Designing a nanobody against a Geothrix VapC toxin

The target is a type II toxin-antitoxin system VapC family toxin from unclassified Geothrix, possibly one domain of it: MKRFLLDSNVCIACLRRKPWALKALAGVSRASVAVSPLTVGELVIGAHLSEDPNRELSKVEEFLRPIQVLPFGREEAYQWAALDAQLRRLGNRIETEDAMIAATALAHEMILVTGNTKHFNRVKGLKVVDWEHHPPKGGSGS

The starting binder is a nanobody (VHH), numbered sequentially along its chain: EVQLVESGGGLVQAGGSLRLSCVASGINVLIHRLAWYRQPPGNERDWVATIFAGRTDYADSVKGRFTVSRDNAKNTLYLQMNSLEPEDTATYYCWDRFDQIWGQGTLVTVSS

This is the structural model for those sequences.
Amino acid sequence: MKRFLLDSNVCIACLRRKPWALKALAGVSRASVAVSPLTVGELVIGAHLSEDPNRELSKVEEFLRPIQVLPFGREEAYQWAALDAQLRRLGNRIETEDAMIAATALAHEMILVTGNTKHFNRVKGLKVVDWEHHPPKGGSGS
Amino acid sequence: EVQLVESGGGLVQAGGSLRLSCVASGINVLIHRLAWYRQPPGNERDWVATIFAGRTDYADSVKGRFTVSRDNAKNTLYLQMNSLEPEDTATYYCWDRFDQIWGQGTLVTVSS
């Protein structure tokens, strides 16, 4: 079973009720979908900085309720450090939070779902999909 | 509709300074994770700097010379570029990571 790690842009598209995001998420099992704590933090920061933090936090919590939050512990940290060092040696450094999200996907052998495919394609061994332009095929042949 | 419009590019002598602006509409620059990228002639886009929730991060090649900032009242992202080198010649793009939206770019040319 394919498992998917959602990047912040996908989660935000869902919270904004973008049709492509809602359709894509409906096309996969919720048991196959997770987020990193970095993504959770990004969503919650946005809520705290909004004009109505309590309402926005409620929306974020409702969205996250059926979604597994993966850990960022020792294994993920070792993956992140190795990844960041490798990218730096190649002159291809990506932003720290993105590297941490990529490391989480690698550690858990998940497909990263993001609109930033070119950005993440620099990460060796990482599988990346852009659900906006390549939606999951819920009923066709799979 | 989310739009990002860059400005402030131009021709500058090596060692000089420029300030780029990115005016946003349809988003709140305080909340969004925003970045500058640059594309040197004939090359791919490279990450330059990011700002999110008051935190900043920089590519190694620009650290100490470039400063990213924002003005929430003007809904504008800035890139202050100091000690410019010919290798900084590129089209500079502002990018909203959350909405996956790019600006049109502004050209910076650094002459030696």
């Amino acid at each position: 079973m394919k498992r998917f790690l959602l990047d912040s842009n996908v989660c935000i598209a869902c919270l904004r009720r973008k049709p492509w995001a809602l359709k894509a998420l409906a096309g996969v099992s919720r048991a196959s979908v997770a987020v990193s704590p970095l993504t959770v933090g990004e969503l919650v920061i946005g809520a705290h900085l909004s004009e109505d933090p309590n309402r926005e936090l409620s929306k974020v919590e409702e969205f996250l309720r059926p979604i597994q939050v993966l850990p960022f512990g020792r294994e993920e940290a070792y993956q992140w450090a190795a990844l960041d060092a490798q990218l730096r040696r190649l002159g291809n450094r990506i932003e720290t939070e993105d590297a941490m999200i990529a490391a989480t996907a690698l550690a858990h052998e998940m497909i990263l779902v993001t609109g930033n495919t070119k950005h993440f394609n620099r990460v060796k061994g990482l599988k990346v999909v852009d659900w906006e332009h390549h939606p999951p095929k819920g009923g066709s042949g799979s | 509709e989310v739009q990002l419009v860059e400005s402030g590019g131009g021709l500058v002598q090596a060692g000089g300074s420029l300030r780029l602006s990115c005016v946003a509409s349809g988003i709140n620059v305080l909340i969004h994770r925003l970045a500058w990228y640059r594309q040197p002639p004939g090359n791919e886009r490279d990450w330059v700097a990011t700002i999110f929730a008051g935190r900043t991060d920089y590519a190694d090649s620009v650290k100490g010379r470039f400063t990213v900032s924002r003005d929430n009242a003007k809904n504008t992202l800035y890139l202050q570029m100091n000690s410019l080198e010919p290798e900084d010649t590129a089209t500079y793009y502002c990018w909203d990571r959350f909405d996956q939206i790019w600006g049109q770019g502004t050209l910076v040319t650094v002459s030696s």

Every structure and every effect on binding described here is predicted by computation, not measured.

1. Problem: What does p.Phe52Lys, in the binder's CDR2, do to the modelled interaction? Solution: It gets much weaker. In the parent, the best design so far, Phe52 rests against Glu42 and Ile45 on a target helix. Lysine might seem a good partner for the glutamate, yet the variant has no reliable bound arrangement. A flexible, charged chain is probably a poor substitute for a flat ring beside Ile45. The starting design remains the parent.

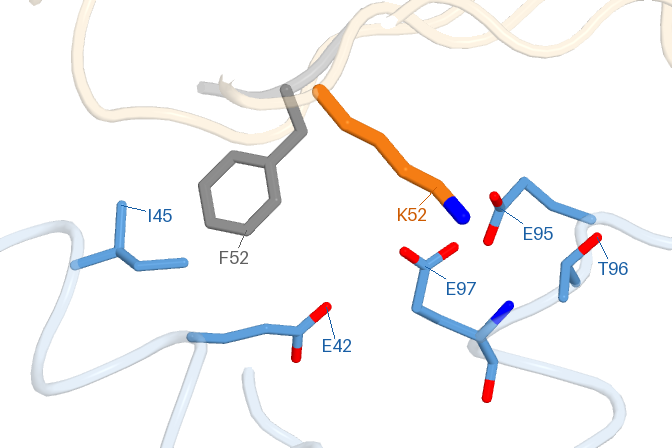
The p.Phe52Lys variant overlaid on the parent's pose near target Glu42, Ile45 and Glu95, with the old side chain gray, the new one orange and target residues blue. Here and below, any dashes link polar atoms that lie close in one sampled model; the description keeps to bonds found in a majority of the models.

2. Problem: How does p.His32Gln, in CDR1, compare with the parent? Solution: It ranks higher. The binder's His32 forms a hydrogen bond to target Arg16, whereas Gln32 only grazes that arginine. The contacts do not explain the gain, though they suggest that this hydrogen bond is dispensable. The variant becomes the parent.

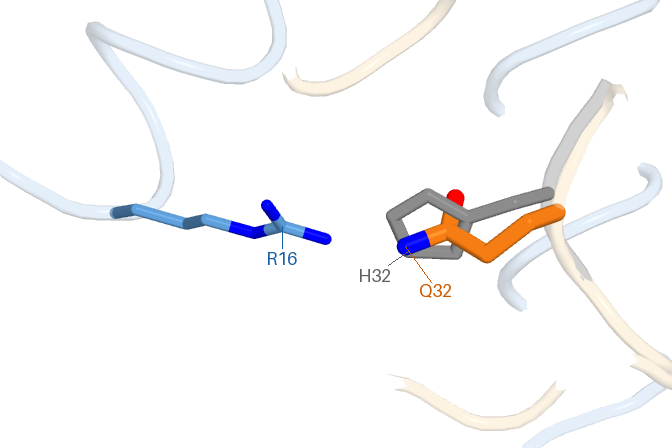
The change p.His32Gln beside target Arg16.

3. Problem: What follows when p.Asp57Asn replaces an acid in CDR2 with its amide? Solution: The change is expected to reduce affinity sharply. The binder's Asp57 makes a salt bridge with target Arg93 and a hydrogen bond to Thr96, while lying near the like charge of Glu97. With asparagine, no dependable complex emerges. Since the shape is nearly the same, the attraction to Arg93 seems to matter more than any repulsion from Glu97. The parent stays.

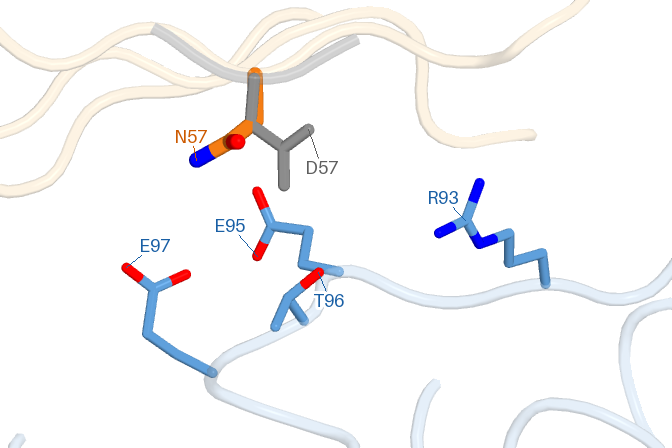
The change p.Asp57Asn with target Arg93, Thr96 and Glu97.

4. Problem: How do p.Leu30Phe in CDR1 and p.Asp57Thr in CDR2 fare together? Solution: The pair is predicted to be harmful. The binder's Phe30 settles against target Leu49, which leucine only brushed, but Thr57 keeps no lasting contact with the target. Around target Arg93, the binder also loses the packing of Trp47 and the backbone hydrogen bond from Tyr58, while its Asp60 gains a salt bridge and its Lys63 brings a like charge close. This reshuffling points toward position 57, although the variant alone cannot separate the changes. Neither is kept.

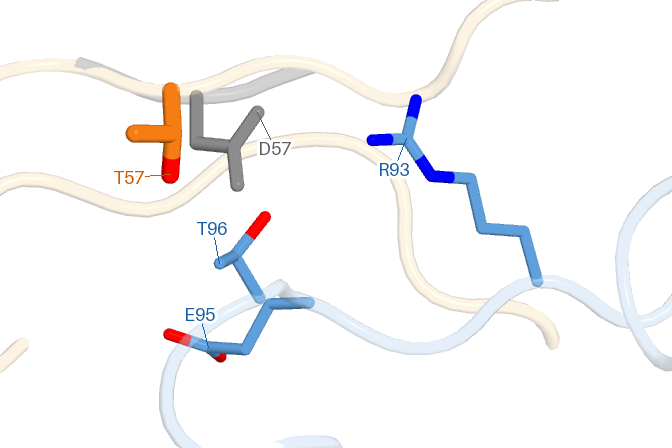
The change p.Asp57Thr with target Arg93, Glu95 and Thr96.

5. Problem: What is the effect of combining p.Phe98Val and p.Asp99Leu in CDR3? Solution: The variant ranks far lower. In the parent, Phe98 lies against target Ser8, Ile12 and Glu42, and Asp99 pairs with target Arg16. Valine offers much less surface than the ring, and leucine cannot form a salt bridge. Either loss could explain why the model finds no convincing way to dock the variant. The parent is unchanged.

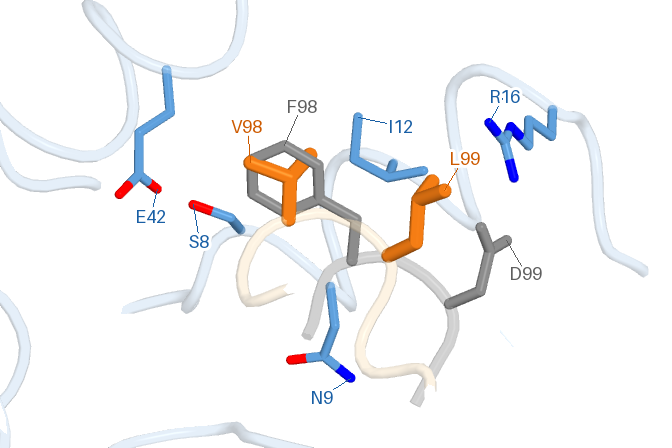
The changes p.Phe98Val and p.Asp99Leu with target Ser8, Ile12, Arg16 and Glu42.

6. Problem: What does p.Leu30Phe do by itself? Solution: It is predicted to be harmless, with no clear benefit. The binder's Phe30 again makes fuller contact with target Leu49 than leucine does, but the extra hydrophobic contact seems to count for little. This makes p.Asp57Thr the likely cause of the decline in variant 4. The parent keeps Leu30.

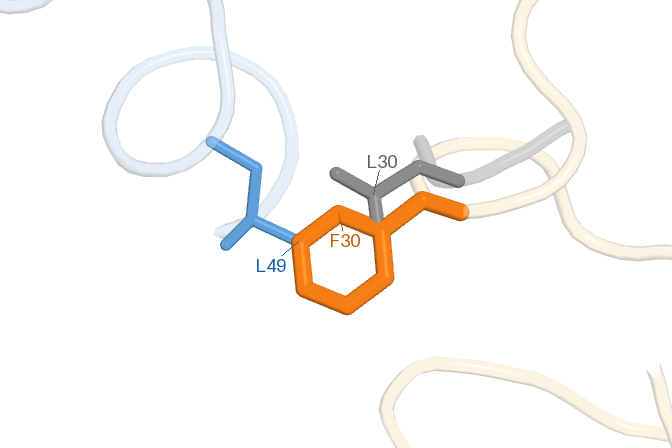
The change p.Leu30Phe beside target Leu49.

7. Problem: How does the binder respond to a larger ring in CDR3, through p.Phe98Trp? Solution: The modelled interaction gets stronger. Trp98 gives up phenylalanine's contact with target Ser8, still lies against Ile12 and Glu42, and adds a hydrogen bond to Glu42. The binder's Arg33 now also leans on that glutamate. Tryptophan plausibly suits this mixed surface because it offers both a broad nonpolar face for the isoleucine and a ring NH for the acid. This variant becomes the parent.

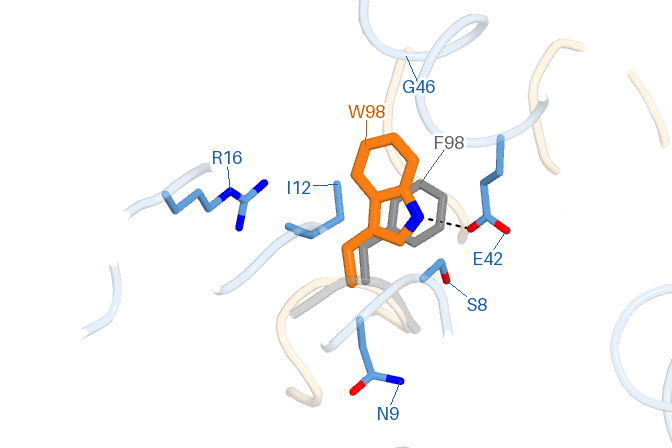
The change p.Phe98Trp with target Ser8, Ile12 and Glu42.

8. Problem: What happens with p.Arg33Asn in CDR1 together with p.Phe52Tyr in CDR2? Solution: Together they are expected to reduce affinity greatly. The parent's Arg33 forms salt bridges with target Glu42, Glu95 and Glu97, an acidic cluster that a short, neutral asparagine is poorly equipped to serve. Tyrosine adds a hydroxyl to the ring that sits against target Glu42 and Ile45. The variant has no trustworthy placement, and the blame cannot be assigned to one change. Both are dropped.

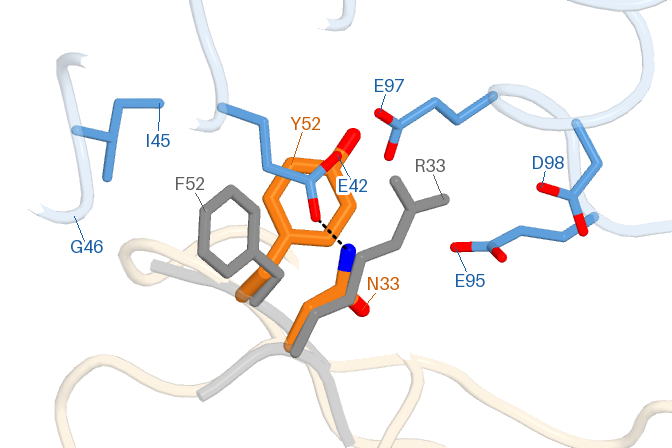
The changes p.Arg33Asn and p.Phe52Tyr with target Glu42, Ile45, Glu95 and Glu97.

9. Problem: Where does a variant with p.Ile31Leu and p.Arg33Glu, both in CDR1, rank? Solution: It ranks far lower. The parent's Ile31 touches target Leu49, and leucine preserves its size and hydrophobicity. Glutamate at binder position 33, however, would face the target glutamates that arginine attracts. Repulsion is the likelier reason that no credible complex forms in the model, though neither change is tested alone. The parent stands.

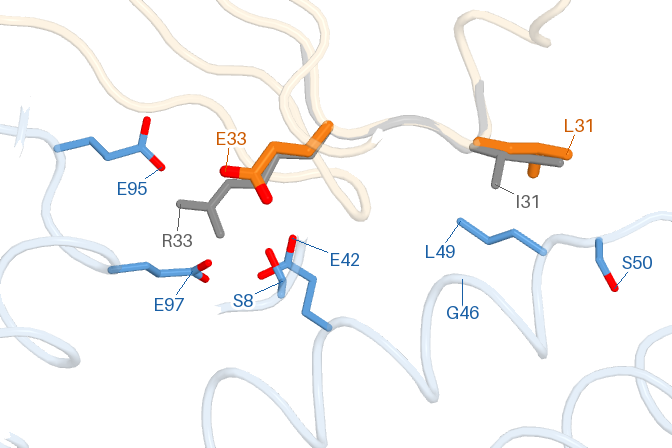
The variant with p.Ile31Leu and p.Arg33Glu overlaid on the parent's pose, with target Glu42, Leu49, Glu95 and Glu97.

10. Problem: What does p.Ile31Thr, a smaller and more polar residue in CDR1, do to predicted affinity? Solution: It leaves it about the same. The binder's Thr31 sits against target Leu49, as isoleucine does. Both side chains branch close to the backbone, and the full hydrophobic bulk of isoleucine appears unnecessary here. With nothing gained, the parent keeps Ile31.

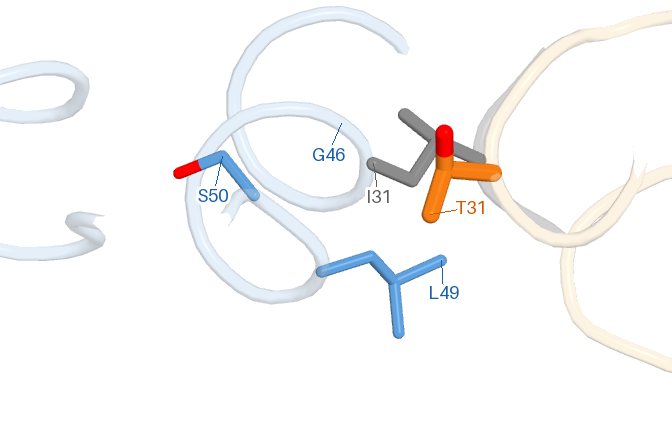
The change p.Ile31Thr with target Gly46, Leu49 and Ser50.

11. Problem: How does p.Asp99Ala, in CDR3, affect the design? Solution: It is predicted to be very harmful. The salt bridge from the binder's Asp99 to target Arg16 disappears, and alanine makes no persistent contact in its place. The binder's Arg97 gains a salt bridge with target Glu42, which evidently does not compensate. The charge pair with Arg16 looks essential, and its loss may also account for variant 5. Asp99 is retained.

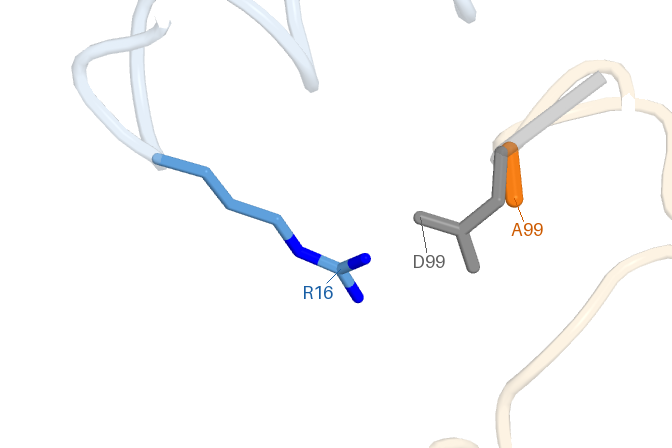
The change p.Asp99Ala beside target Arg16.

12. Problem: What comes of placing an amide in CDR1 with p.Ile31Asn? Solution: The modelled interaction is essentially unchanged. Where the binder's Ile31 rests on target Leu49, Asn31 only skims Leu49 and Ser50. Since loosening this contact costs so little, position 31 probably contributes little to holding the complex together. That also strengthens the case against p.Arg33Glu in variant 9. The parent is kept.

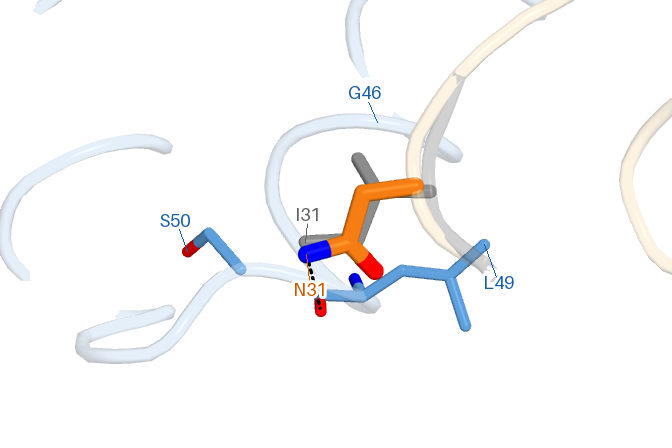
The change p.Ile31Asn with target Leu49 and Ser50.

13. Problem: What happens when p.Phe52Ile exchanges one hydrophobic CDR2 residue for another? Solution: The modelled interaction gets much weaker. The binder loses the ring that covers target Glu42 and Ile45, and the variant cannot be positioned with any certainty. Taken with the lysine result, this suggests that hydrophobicity alone is not enough and that the site needs phenylalanine's flat shape or reach. Phe52 stays.

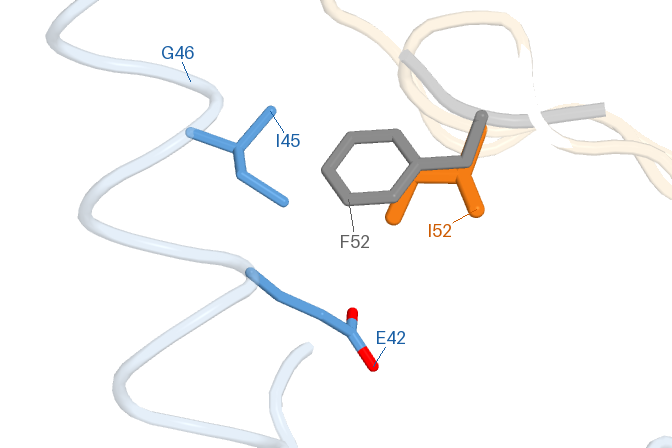
The change p.Phe52Ile with target Glu42, Ile45 and Gly46.

14. Problem: What is the joint effect of p.Thr50Ser and p.Asp57Glu in CDR2? Solution: The pair is expected to enhance affinity. The binder's Ser50 preserves threonine's hydrogen bond and close contact with target Glu95. Glu57 keeps the salt bridge to target Arg93 and the hydrogen bonds to the side chain and backbone of Thr96, and now also nestles against that threonine. Elsewhere, the binder's Arg97 gains a salt bridge with Glu95. Unlike asparagine or threonine, glutamate retains the charge at position 57, and its extra length may improve the fit, but neither change can be credited alone. Both pass into the new parent.

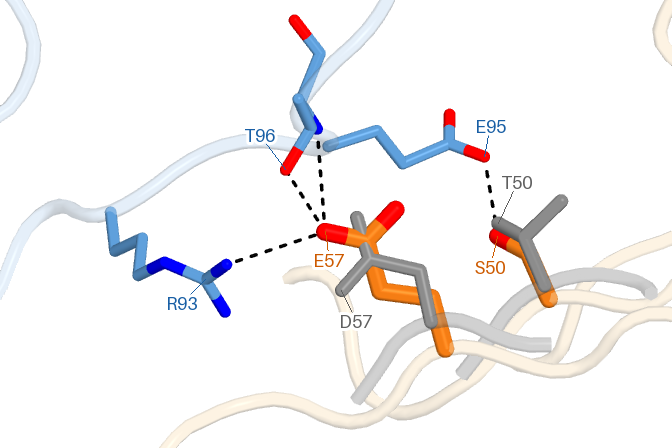
The changes p.Thr50Ser and p.Asp57Glu with target Arg93, Glu95 and Thr96.

15. Problem: What does removing a CDR2 side chain with p.Tyr58Gly do? Solution: The change is predicted to be harmless. The binder's hydrogen bond from this position to target Arg93 uses the backbone, so glycine can make it too, which probably explains the tolerance. The salt bridge between binder Arg97 and target Glu95 is lost without an evident cost. As the variant ranks no higher, Tyr58 remains.

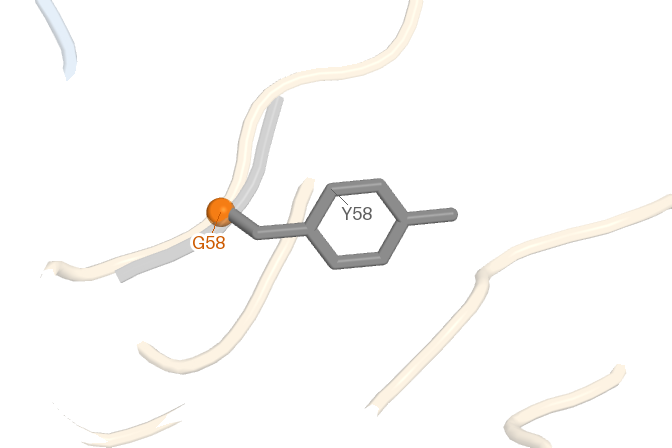
The change p.Tyr58Gly, with no target residue near enough to be drawn.

16. Problem: How does p.Trp95Thr, in the binder's CDR3, compare with the parent? Solution: It ranks lower. Trp95 lies against Asn116 in a target loop, while the much smaller threonine has no consistent contact with the target. The binder's Arg33 also loses its packing and salt bridge with target Glu97. The large ring may therefore both meet the target and help position neighbouring side chains. The change is not adopted.

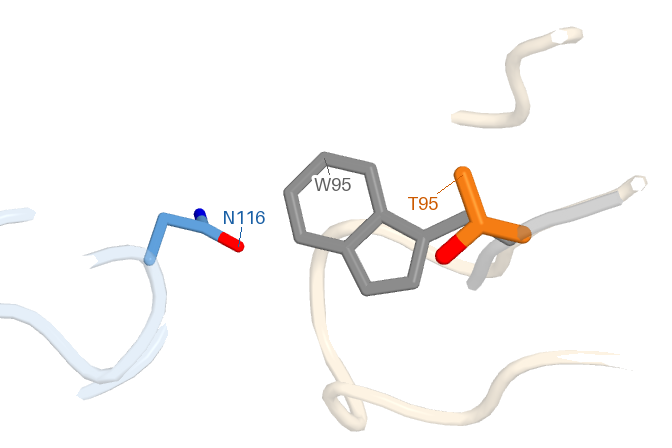
The change p.Trp95Thr beside target Asn116.

17. Problem: What is the result of p.Arg33Leu in CDR1? Solution: A large drop in affinity is expected. Leucine could mimic some of the packing that the binder's Arg33 makes against target Glu42 and Glu97, but it cannot form the salt bridges to those residues and Glu95. No well-defined complex is predicted. This single change suggests that the acidic cluster needs a long, positive side chain, in agreement with variants 8 and 9. The parent keeps Arg33.

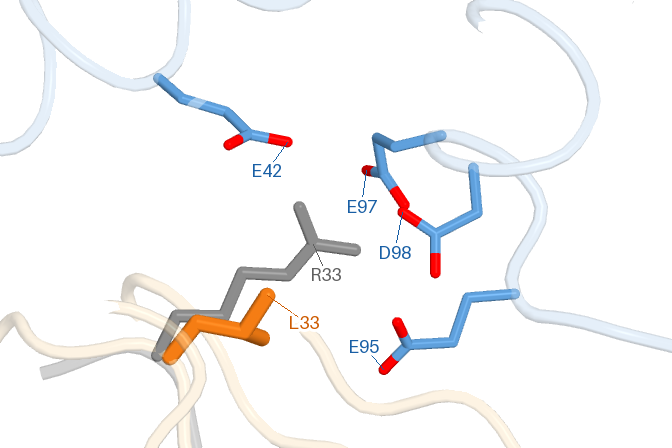
The change p.Arg33Leu with target Glu42, Glu95, Glu97 and Asp98.

The best design overall is variant 14, which carries p.His32Gln, p.Thr50Ser, p.Asp57Glu and p.Phe98Trp. It ranks far higher than the starting design, and its interface is predicted with confidence.

Its sequence is: EVQLVESGGGLVQAGGSLRLSCVASGINVLIQRLAWYRQPPGNERDWVASIFAGRTEYADSVKGRFTVSRDNAKNTLYLQMNSLEPEDTATYYCWDRWDQIWGQGTLVTVSS

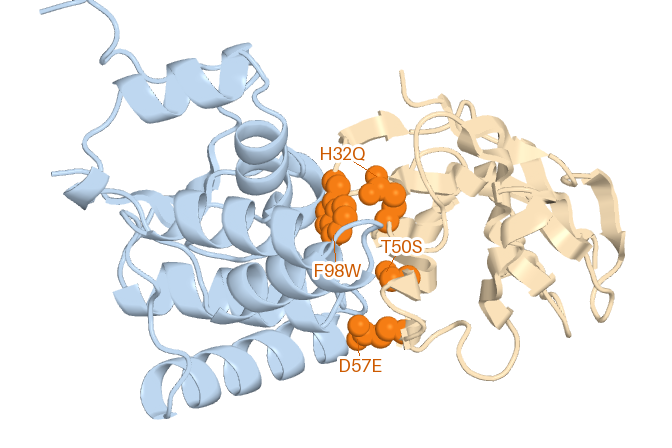
The whole final complex, with the target pale blue, the binder pale orange and the side chains that differ from the start as orange spheres.

The predictions favor a binder that matches this target's charges site by site. They call for arginine at binder position 33 facing target Glu42, Glu95 and Glu97, aspartate at 99 facing Arg16, and an acid at 57 facing Arg93 and Thr96. The best design has glutamate there, together with serine at 50. The binder's Arg97, Asp46 and Asp60 add further salt bridges in the model, but no variant tests them.

Aromatic rings are the other favored feature: phenylalanine at binder position 52 against target Glu42 and Ile45, tryptophan at 98 against Ile12 and Glu42, and tryptophan at 95 against Asn116. Glutamine is preferred to histidine at binder position 32, while positions 30, 31 and 58 tolerate the changes tried singly without benefiting. The predictions argue against removing or reversing the charge at 33, 57 or 99, and against trading the rings at 52, 95 or 98 for smaller, nonaromatic side chains.